Mutating a minibinder against a Ralstonia DUF4265 protein

The target is a DUF4265 domain-containing protein from Ralstonia. Its binding site combines exposed strand edges and a hydrophobic patch, bordered by acidic loops and an N-terminal helix. All structures and binding outcomes here are predictions, with no measurements behind them.

Target sequence, possibly a single domain: MEADLHNLVDEREGVFKVVVSLPEDAWHNFSSELLWAEALEDGTMRVLNTPFFAKGLSYQDVISIKVESDGIFFNSVVSSGGHSTYRLIRNESVDDEIFKGRWGGLAELGCTYESFLIGSAYMYAIDVPPSTDVRKVYSLLEAGEKDEIWDFDEGKYAGSNY

Starting binder, 72 residues: NWRLNLELGDYGVRFILRKEGDKFSLSVKYPDPDSVWEYSEFDTELELRDAFVEAVREGVEYLRSQGIKVPN

Predicted starting complex, target first:
Amino acid sequence: MEADLHNLVDEREGVFKVVVSLPEDAWHNFSSELLWAEALEDGTMRVLNTPFFAKGLSYQDVISIKVESDGIFFNSVVSSGGHSTYRLIRNESVDDEIFKGRWGGLAELGCTYESFLIGSAYMYAIDVPPSTDVRKVYSLLEAGEKDEIWDFDEGKYAGSNY
Amino acid sequence: NWRLNLELGDYGVRFILRKEGDKFSLSVKYPDPDSVWEYSEFDTELELRDAFVEAVREGVEYLRSQGIKVPN
């Protein structure tokens, strides 16, 4: 992952690597995923990045953790931060210019992403902030899938109108 | 300020990592009935993190000495 340059994230500022165990999934073949989280005053942590693979977990969620002999592990979501998560795999026939053209609508709605190259395919972890209308985001994602720009998956829905 | 409340697996070895102002601290408690919280202070977060890693290792060794199967 491009965000795996650990020497650029300063754990000395109360930020820790947290391991998330992943169940088997057709979307990926990884057994775990690393997230960054910052310690809070009440003994819980806040997630600092958008997961590529973990479901039910988003940027800014407050989580509980446990320690094992080999690391700090995600235990449960204590409270939602209100962000939703979607993931994309860009179709290989789609170049950056076409992708960025379709991405523009999502960016206007306030979404951001991190990207990850798996083999020859780009994967994107999309953050949807609480102020964004997730229904509009979903519509644009469906349109892109219908137009064969990407396949997408929902990591977590946290919309305010549920 | 921040804190982390941790337990090693479900084995009862507990840790509290803390930053309060300019001070960092680690508290460790073992599951034995006679155990008390053991407190240490540090000037830097790096020292706290190093102490925590060692405290986890020592906790695992303790549990194994008591016949408890701890992975790794």
């Amino acid at each position: 992952m491009e965000a795996d340059l650990h020497n650029l994230v300063d754990e000395r500022e109360g930020v820790f690597k947290v391991v998330v165990s992943l169940p088997e999934d057709a979307w990926h073949n990884f057994s775990s995923e690393l997230l960054w989280a910052e310690a809070l005053e009440d003994g819980t942590m806040r997630v600092l990045n958008t997961p590529f693979f973990a479901k039910g977990l988003s940027y800014q969620d407050v989580i509980s953790i446990k320690v094992e002999s080999d690391g700090i592990f995600f235990n449960s979501v204590v409270s939602s931060g209100g962000h939703s998560t979607y993931r994309l795999i860009r179709n290989e026939s789609v170049d950056d210019e076409i992708f960025k053209g379709r991405w523009g609508g999502l960016a206007e709605l306030g979404c951001t992403y991190e990207s990850f190259l798996i083999g020859s395919a780009y994967m994107y972890a999309i953050d949807v902030p609480p102020s964004t209308d997730v229904r509009k985001v979903y519509s644009l994602l469906e349109a892109g899938e219908k137009d064969e720009i990407w396949d997408f998956d929902e990591g977590k829905y946290a919309g305010s109108n549920y | 300020n921040w804190r982390l409340n941790l337990e090693l697996g479900d084995y009862g070895v507990r840790f509290i990592l803390r930053k309060e102002g300019d001070k960092f601290s680690l508290s460790v408690k073992y599951p034995d009935p006679d155990s008390v919280w053991e407190y240490s202070e540090f000037d830097t977060e790096l020292e706290l993190r190093d102490a925590f890693v060692e405290a986890v290792r020592e906790g695992v060794e303790y549990l194994r000495s008591q016949g408890i199967k701890v992975p790794n």

Target residues are always labelled as such; all others belong to the binder. Initially, the binder's first strand makes backbone hydrogen bonds to target L40 and V67. W2, L4 and L17 gather around target F16, while F52 and V56 reach target V67 from the binder's helix. Each mutant is made from, and compared with, the best design so far.

1. Checked in silico, V36E with Y39R looks like an upgrade. Neither loop position 36 nor position 39 in the fourth strand contacts the target steadily, before or after. R49 gains a hydrogen bond to the backbone of target L8, but no direct contact of the mutated residues explains the result. Both mutations are kept.

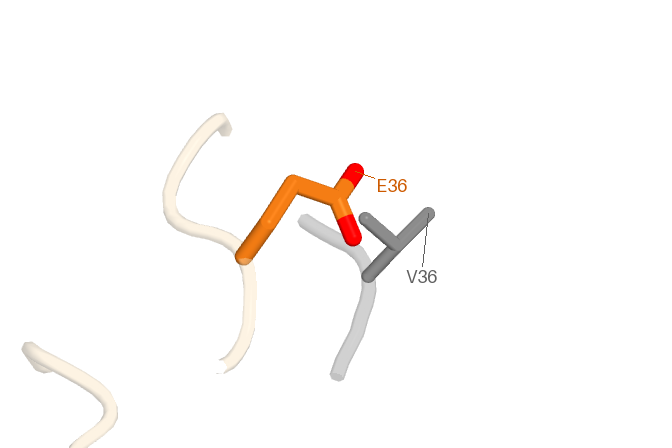
V36E, with the old side chain gray and the new one orange; target residues, blue in close-ups, are too distant to appear here. Here and below, any dashes link polar atoms that lie close in one sampled model; some don't hold up in repeat predictions, and the text doesn't count them.

2. Introducing K19E and R49Y is predicted to lower binding sharply. In the second strand, K19 forms a salt bridge with target E13, whereas glutamate brings like charges together. On the helix, tyrosine still lies against target V9 and F16 but lacks arginine's hydrogen bonds to the target backbone. Either change could be costly, and both are discarded.

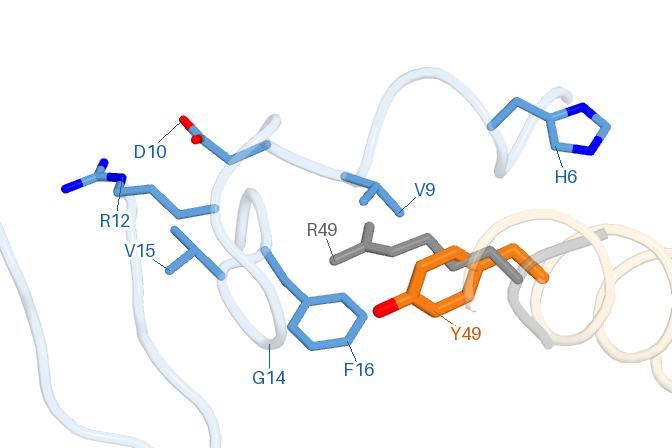
R49Y among target H6, V9, V15 and F16.

3. The computed effect of L4M, R49G and F52V on binding is strongly unfavorable. Beforehand, L4 touches target F16, M45 and I65, R49 bonds to the target backbone, and F52 covers target L8, V67 and I72. The mutant cannot be placed reliably and is dropped. Shrinking two helix side chains plausibly hollows out the interface.

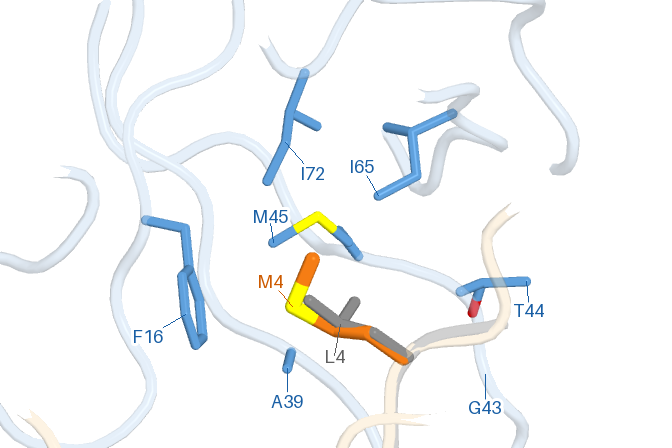
L4M with target F16, M45 and I65.

4. The prediction for F15L with F24L is that binding deteriorates greatly. F15, in the second strand, rests on target V67, which leucine only grazes. Position 24, in the third strand, loses a marginal contact with target E13. Leucine may lack the reach of the aromatic rings, and both phenylalanines stay.

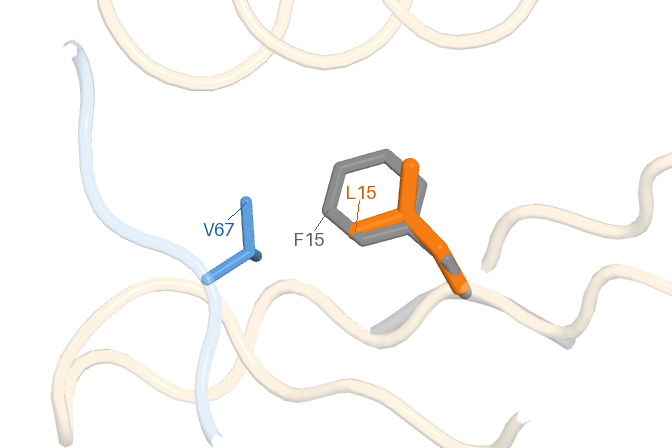
F15L beside target V67.

5. For the E7S and E45N mutant, predicted binding strength shrinks substantially. Serine preserves the first strand's backbone bond to target V67. On the helix, asparagine loses the hydrogen bond to target G14, while R49 leaves target L8, V15 and F16 and bonds to target H6. These contacts do not clearly explain so large a decline. Neither mutation is kept.

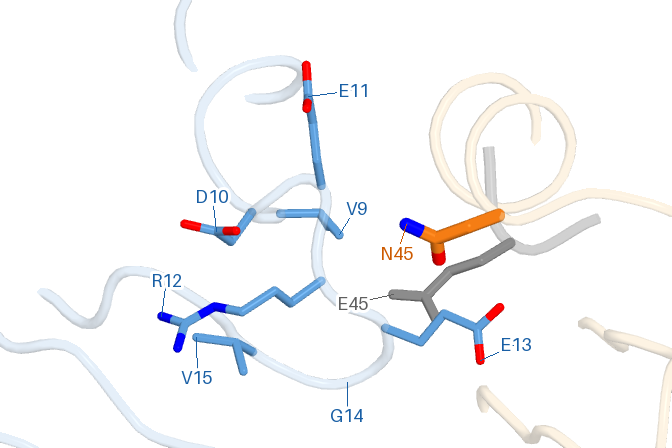
E45N near target V9, E13 and G14.

6. With R3L and L4V in place, the modelled binder underperforms the best design so far. Position 3 retains its bond to target L40, which uses only backbone atoms. Valine at position 4 still meets target F16 and M45 but no longer reaches target I65, suggesting that it underfills the patch. The pair is set aside.

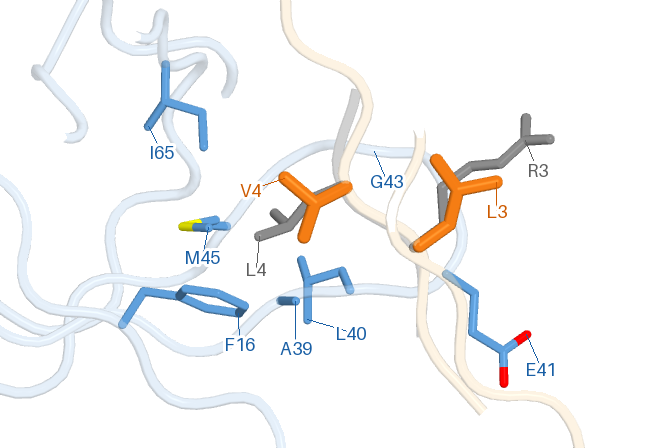
R3L and L4V with target F16, L40, M45 and I65.

7. In silico, the combination of L6A, E45M and V56I looks like an improvement. Methionine removes a negative charge near target E13 and settles against target V9 and F16, an apparently better chemical match. Alanine loosens the first strand's contact with target I65, and isoleucine keeps valine's partners, target L5 and V67. D10 gains a salt bridge with target K66, and R49 shifts to target H6, as in mutant 5. No single mutation can be credited, and all three are carried forward.

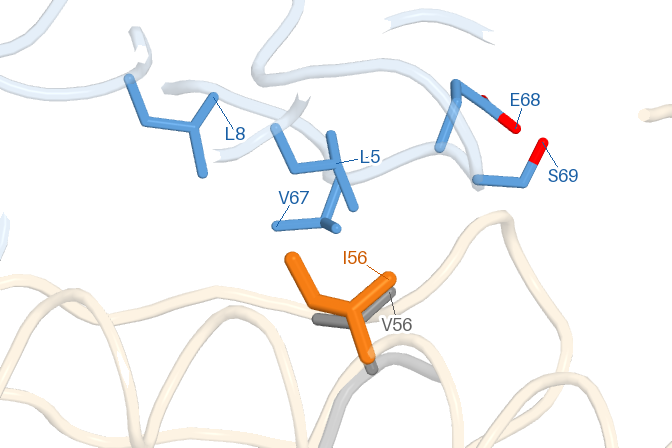
V56I with target L5, L8 and V67.

8. Introducing A6Q and F52M is expected to weaken binding severely. A6 lies at the fringe of target I65 and V67, and F52 presses on target L8 and I72; the mutant has no dependable bound arrangement. A polar group in this hydrophobic region, or the missing ring, could be responsible. Both mutations are rejected.

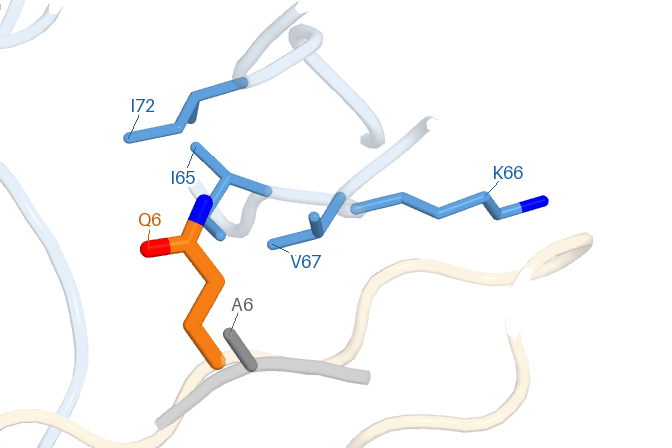
A6Q, laid onto the earlier design's pose, near target I65, K66, V67 and I72.

9. The predicted effect of N1D with R3I on binding is unfavorable. Position 1 still brushes target E41, and isoleucine keeps the backbone bonds to target L40 and G43, so lost contacts are no explanation. Both mutations make the binder more negative near an acidic target loop, which may matter. Neither is adopted.

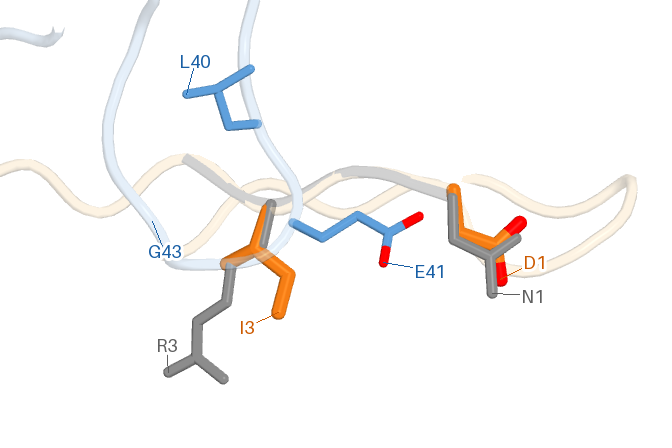
N1D and R3I alongside target L40, E41 and G43.

10. For L8I, D10W and V53A, the computed result is that binding deteriorates sharply. In the loop after the first strand, isoleucine loses contact with target E68, and tryptophan trades the salt bridge with target K66 for packing against target K66 and N75. Alanine on the helix still touches target L5. The loop changes seem the likelier cause, and all three are dropped.

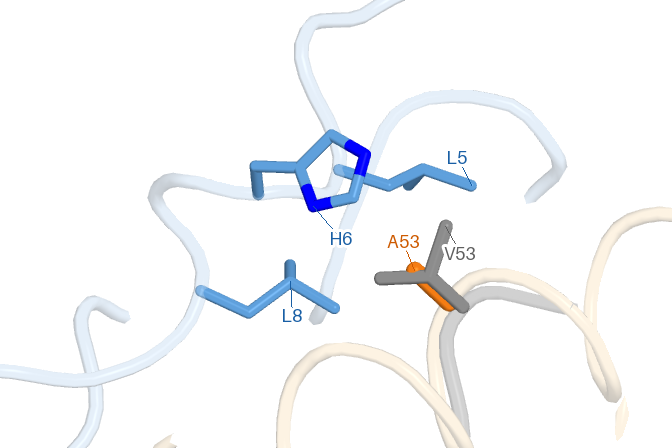
V53A with target L5, H6 and L8.

11. For the A6L and L17A mutant, predicted binding strength falls steeply. No reliable complex emerges, and the mutant is discarded. Earlier designs accommodate leucine at position 6 beside target I65, so suspicion falls on L17A, which removes the second strand's hydrophobic contact with target F16.

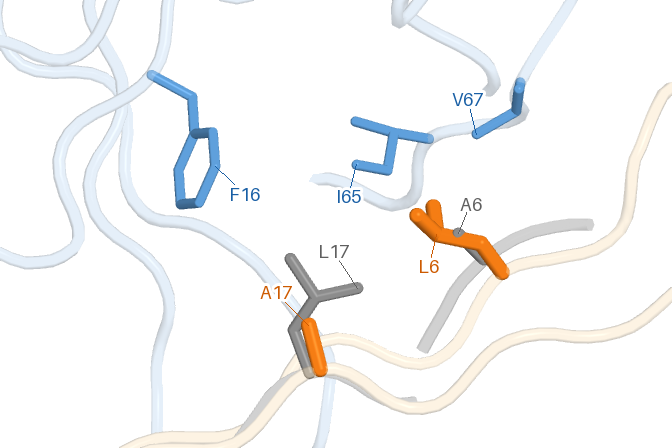
A6L and L17A with target F16, I65 and V67.

12. With L4H and D10Q in place, the binder is predicted to fall far short of the best design so far. Its position on the target becomes uncertain. Polar histidine probably suits target F16, M45 and I65 less well than leucine, and neutral glutamine cannot form the salt bridge with target K66. L4 and D10 remain.

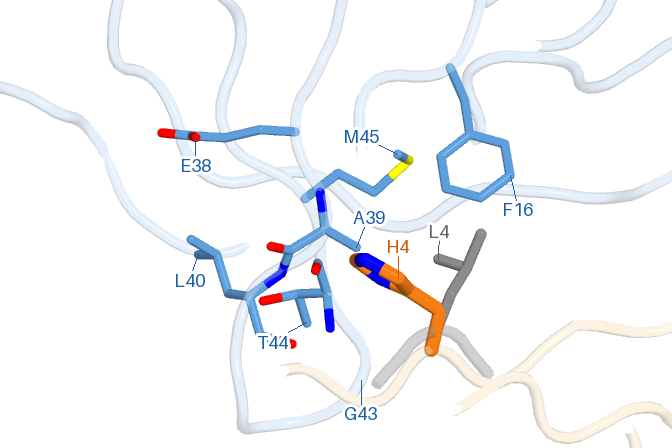
L4H, superimposed on the earlier design's pose, near target F16, A39 and M45.

13. Checked computationally, N5E with V53L and K69E looks like a downgrade. Position 5 keeps its backbone bond to target G43, and loop position 69 has no steady contact either way. Positions 53 and 56 both lose target L5, F52 loses target L8, and R49 loses its bond to target H6. The larger leucine may disturb how the two helices meet. None of the mutations is kept.

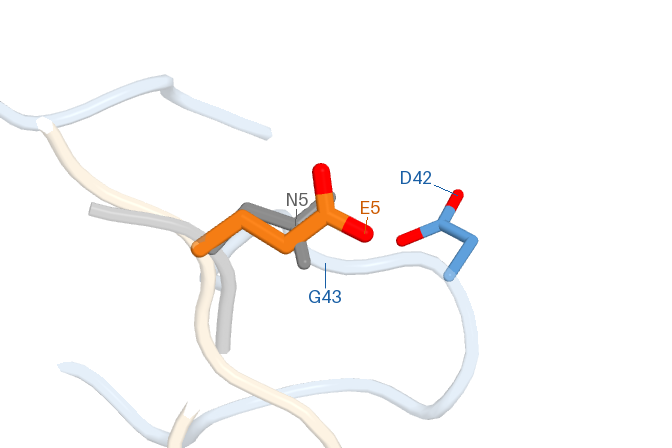
N5E beside target D42 and G43.

14. Introducing L8Y, P71L and N72S is predicted to lower binding greatly. Tyrosine adds a contact with target S69, but P71's backbone hydrogen bond and V60's packing with that same residue disappear. Terminal position 72 stays peripheral. The bulkier ring or the loss of proline's rigidity may unsettle this corner, and the mutant is abandoned.

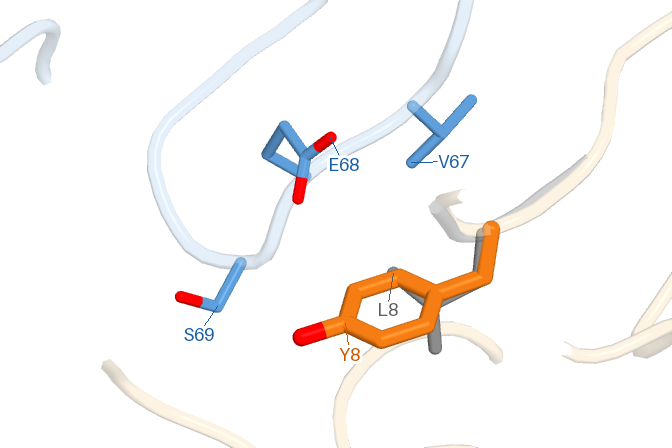
L8Y with target V67, E68 and S69.

15. The modelled effect of F24L, R49E and R57A on binding is unfavorable. Leucine draws back from target E13, glutamate bonds to the backbone of target N7 and L8 instead of target H6, and alanine gives up a faint contact with target H6. Binder M45 also loses target F16. Removing two arginines from the helix may be costly against this acidic target. All three mutations are discarded.

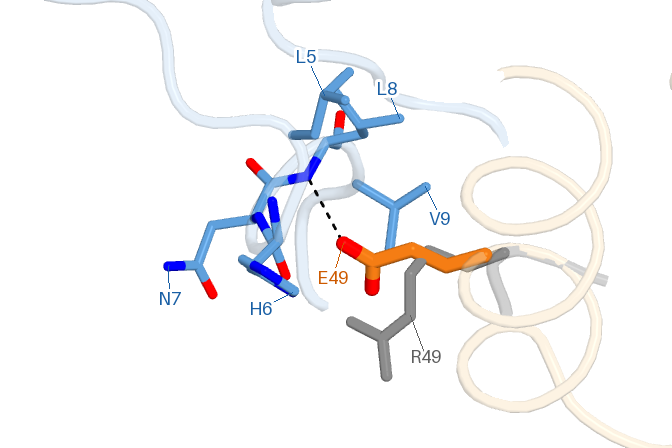
R49E near target H6, N7, L8 and V9.

16. The prediction for E7D with N72S is that binding improves. Aspartate keeps both the negative charge and the backbone bond to target V67, while serine, like asparagine, only skims target S69 and D70. F15 loses its contact with target V67, so the contacts leave the gain unexplained. Both mutations are carried forward.

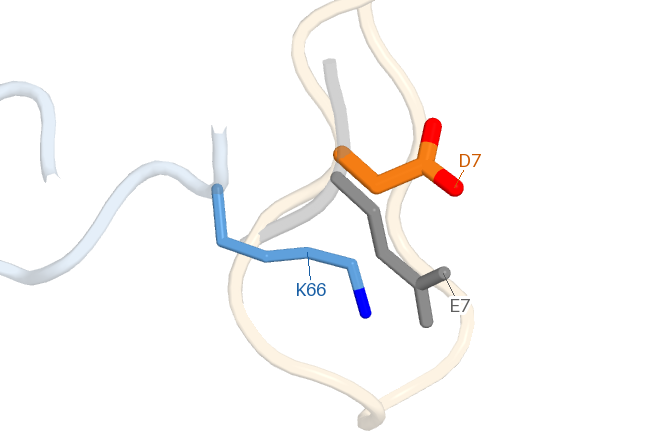
E7D beside target K66.

17. For the R3Q, L8M and L17D mutant, expected binding strength shrinks drastically. Beforehand, R3 pairs with target L40 and G43, L8 lies on target V67 and E68, and L17 meets target F16. The mutant yields no trustworthy complex and is rejected. A charge at hydrophobic position 17 is a plausible cause, though it is not tested alone.

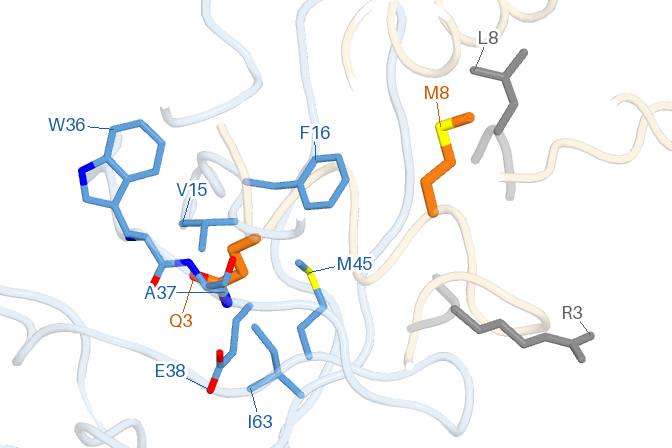
R3Q and L8M, laid onto the earlier design's pose, with target residues including F16, W36 and M45.

The best design overall is mutant 16, which carries L6A, E7D, V36E, Y39R, E45M, V56I and N72S. It has a confidently modelled interface and is predicted to bind far better than the starting design.

Final sequence: NWRLNADLGDYGVRFILRKEGDKFSLSVKYPDPDSEWERSEFDTMLELRDAFVEAIREGVEYLRSQGIKVPS

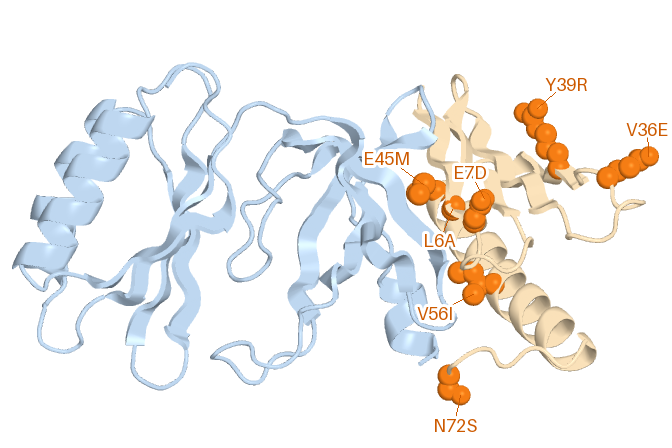
The final complex, with the target pale blue, the binder pale orange and side chains that differ from the start as orange spheres.

Against this target, the predictions favor a strand and loop held by backbone hydrogen bonds from positions 3, 5, 7 and 9 to target L40, G43 and V67. Hydrophobic side chains fill the space alongside: W2, L4, L17 and M45 surround target F16, while L8, F52 and I56 surround target V67. At the rim, the favored residues are aspartate at 10 for target K66, arginine at 49 and valine at 53 for the target's helix, and proline at 71 beside target S69. A small alanine suffices at position 6.

Because every mutant combines mutations, these preferences remain inferences. The predictions argue against shrinking the side chains at 4, 17 and 52, making 4 or 17 polar, putting bulky aromatics at 8 or 10, and adding negative charge beside the target's acidic loops.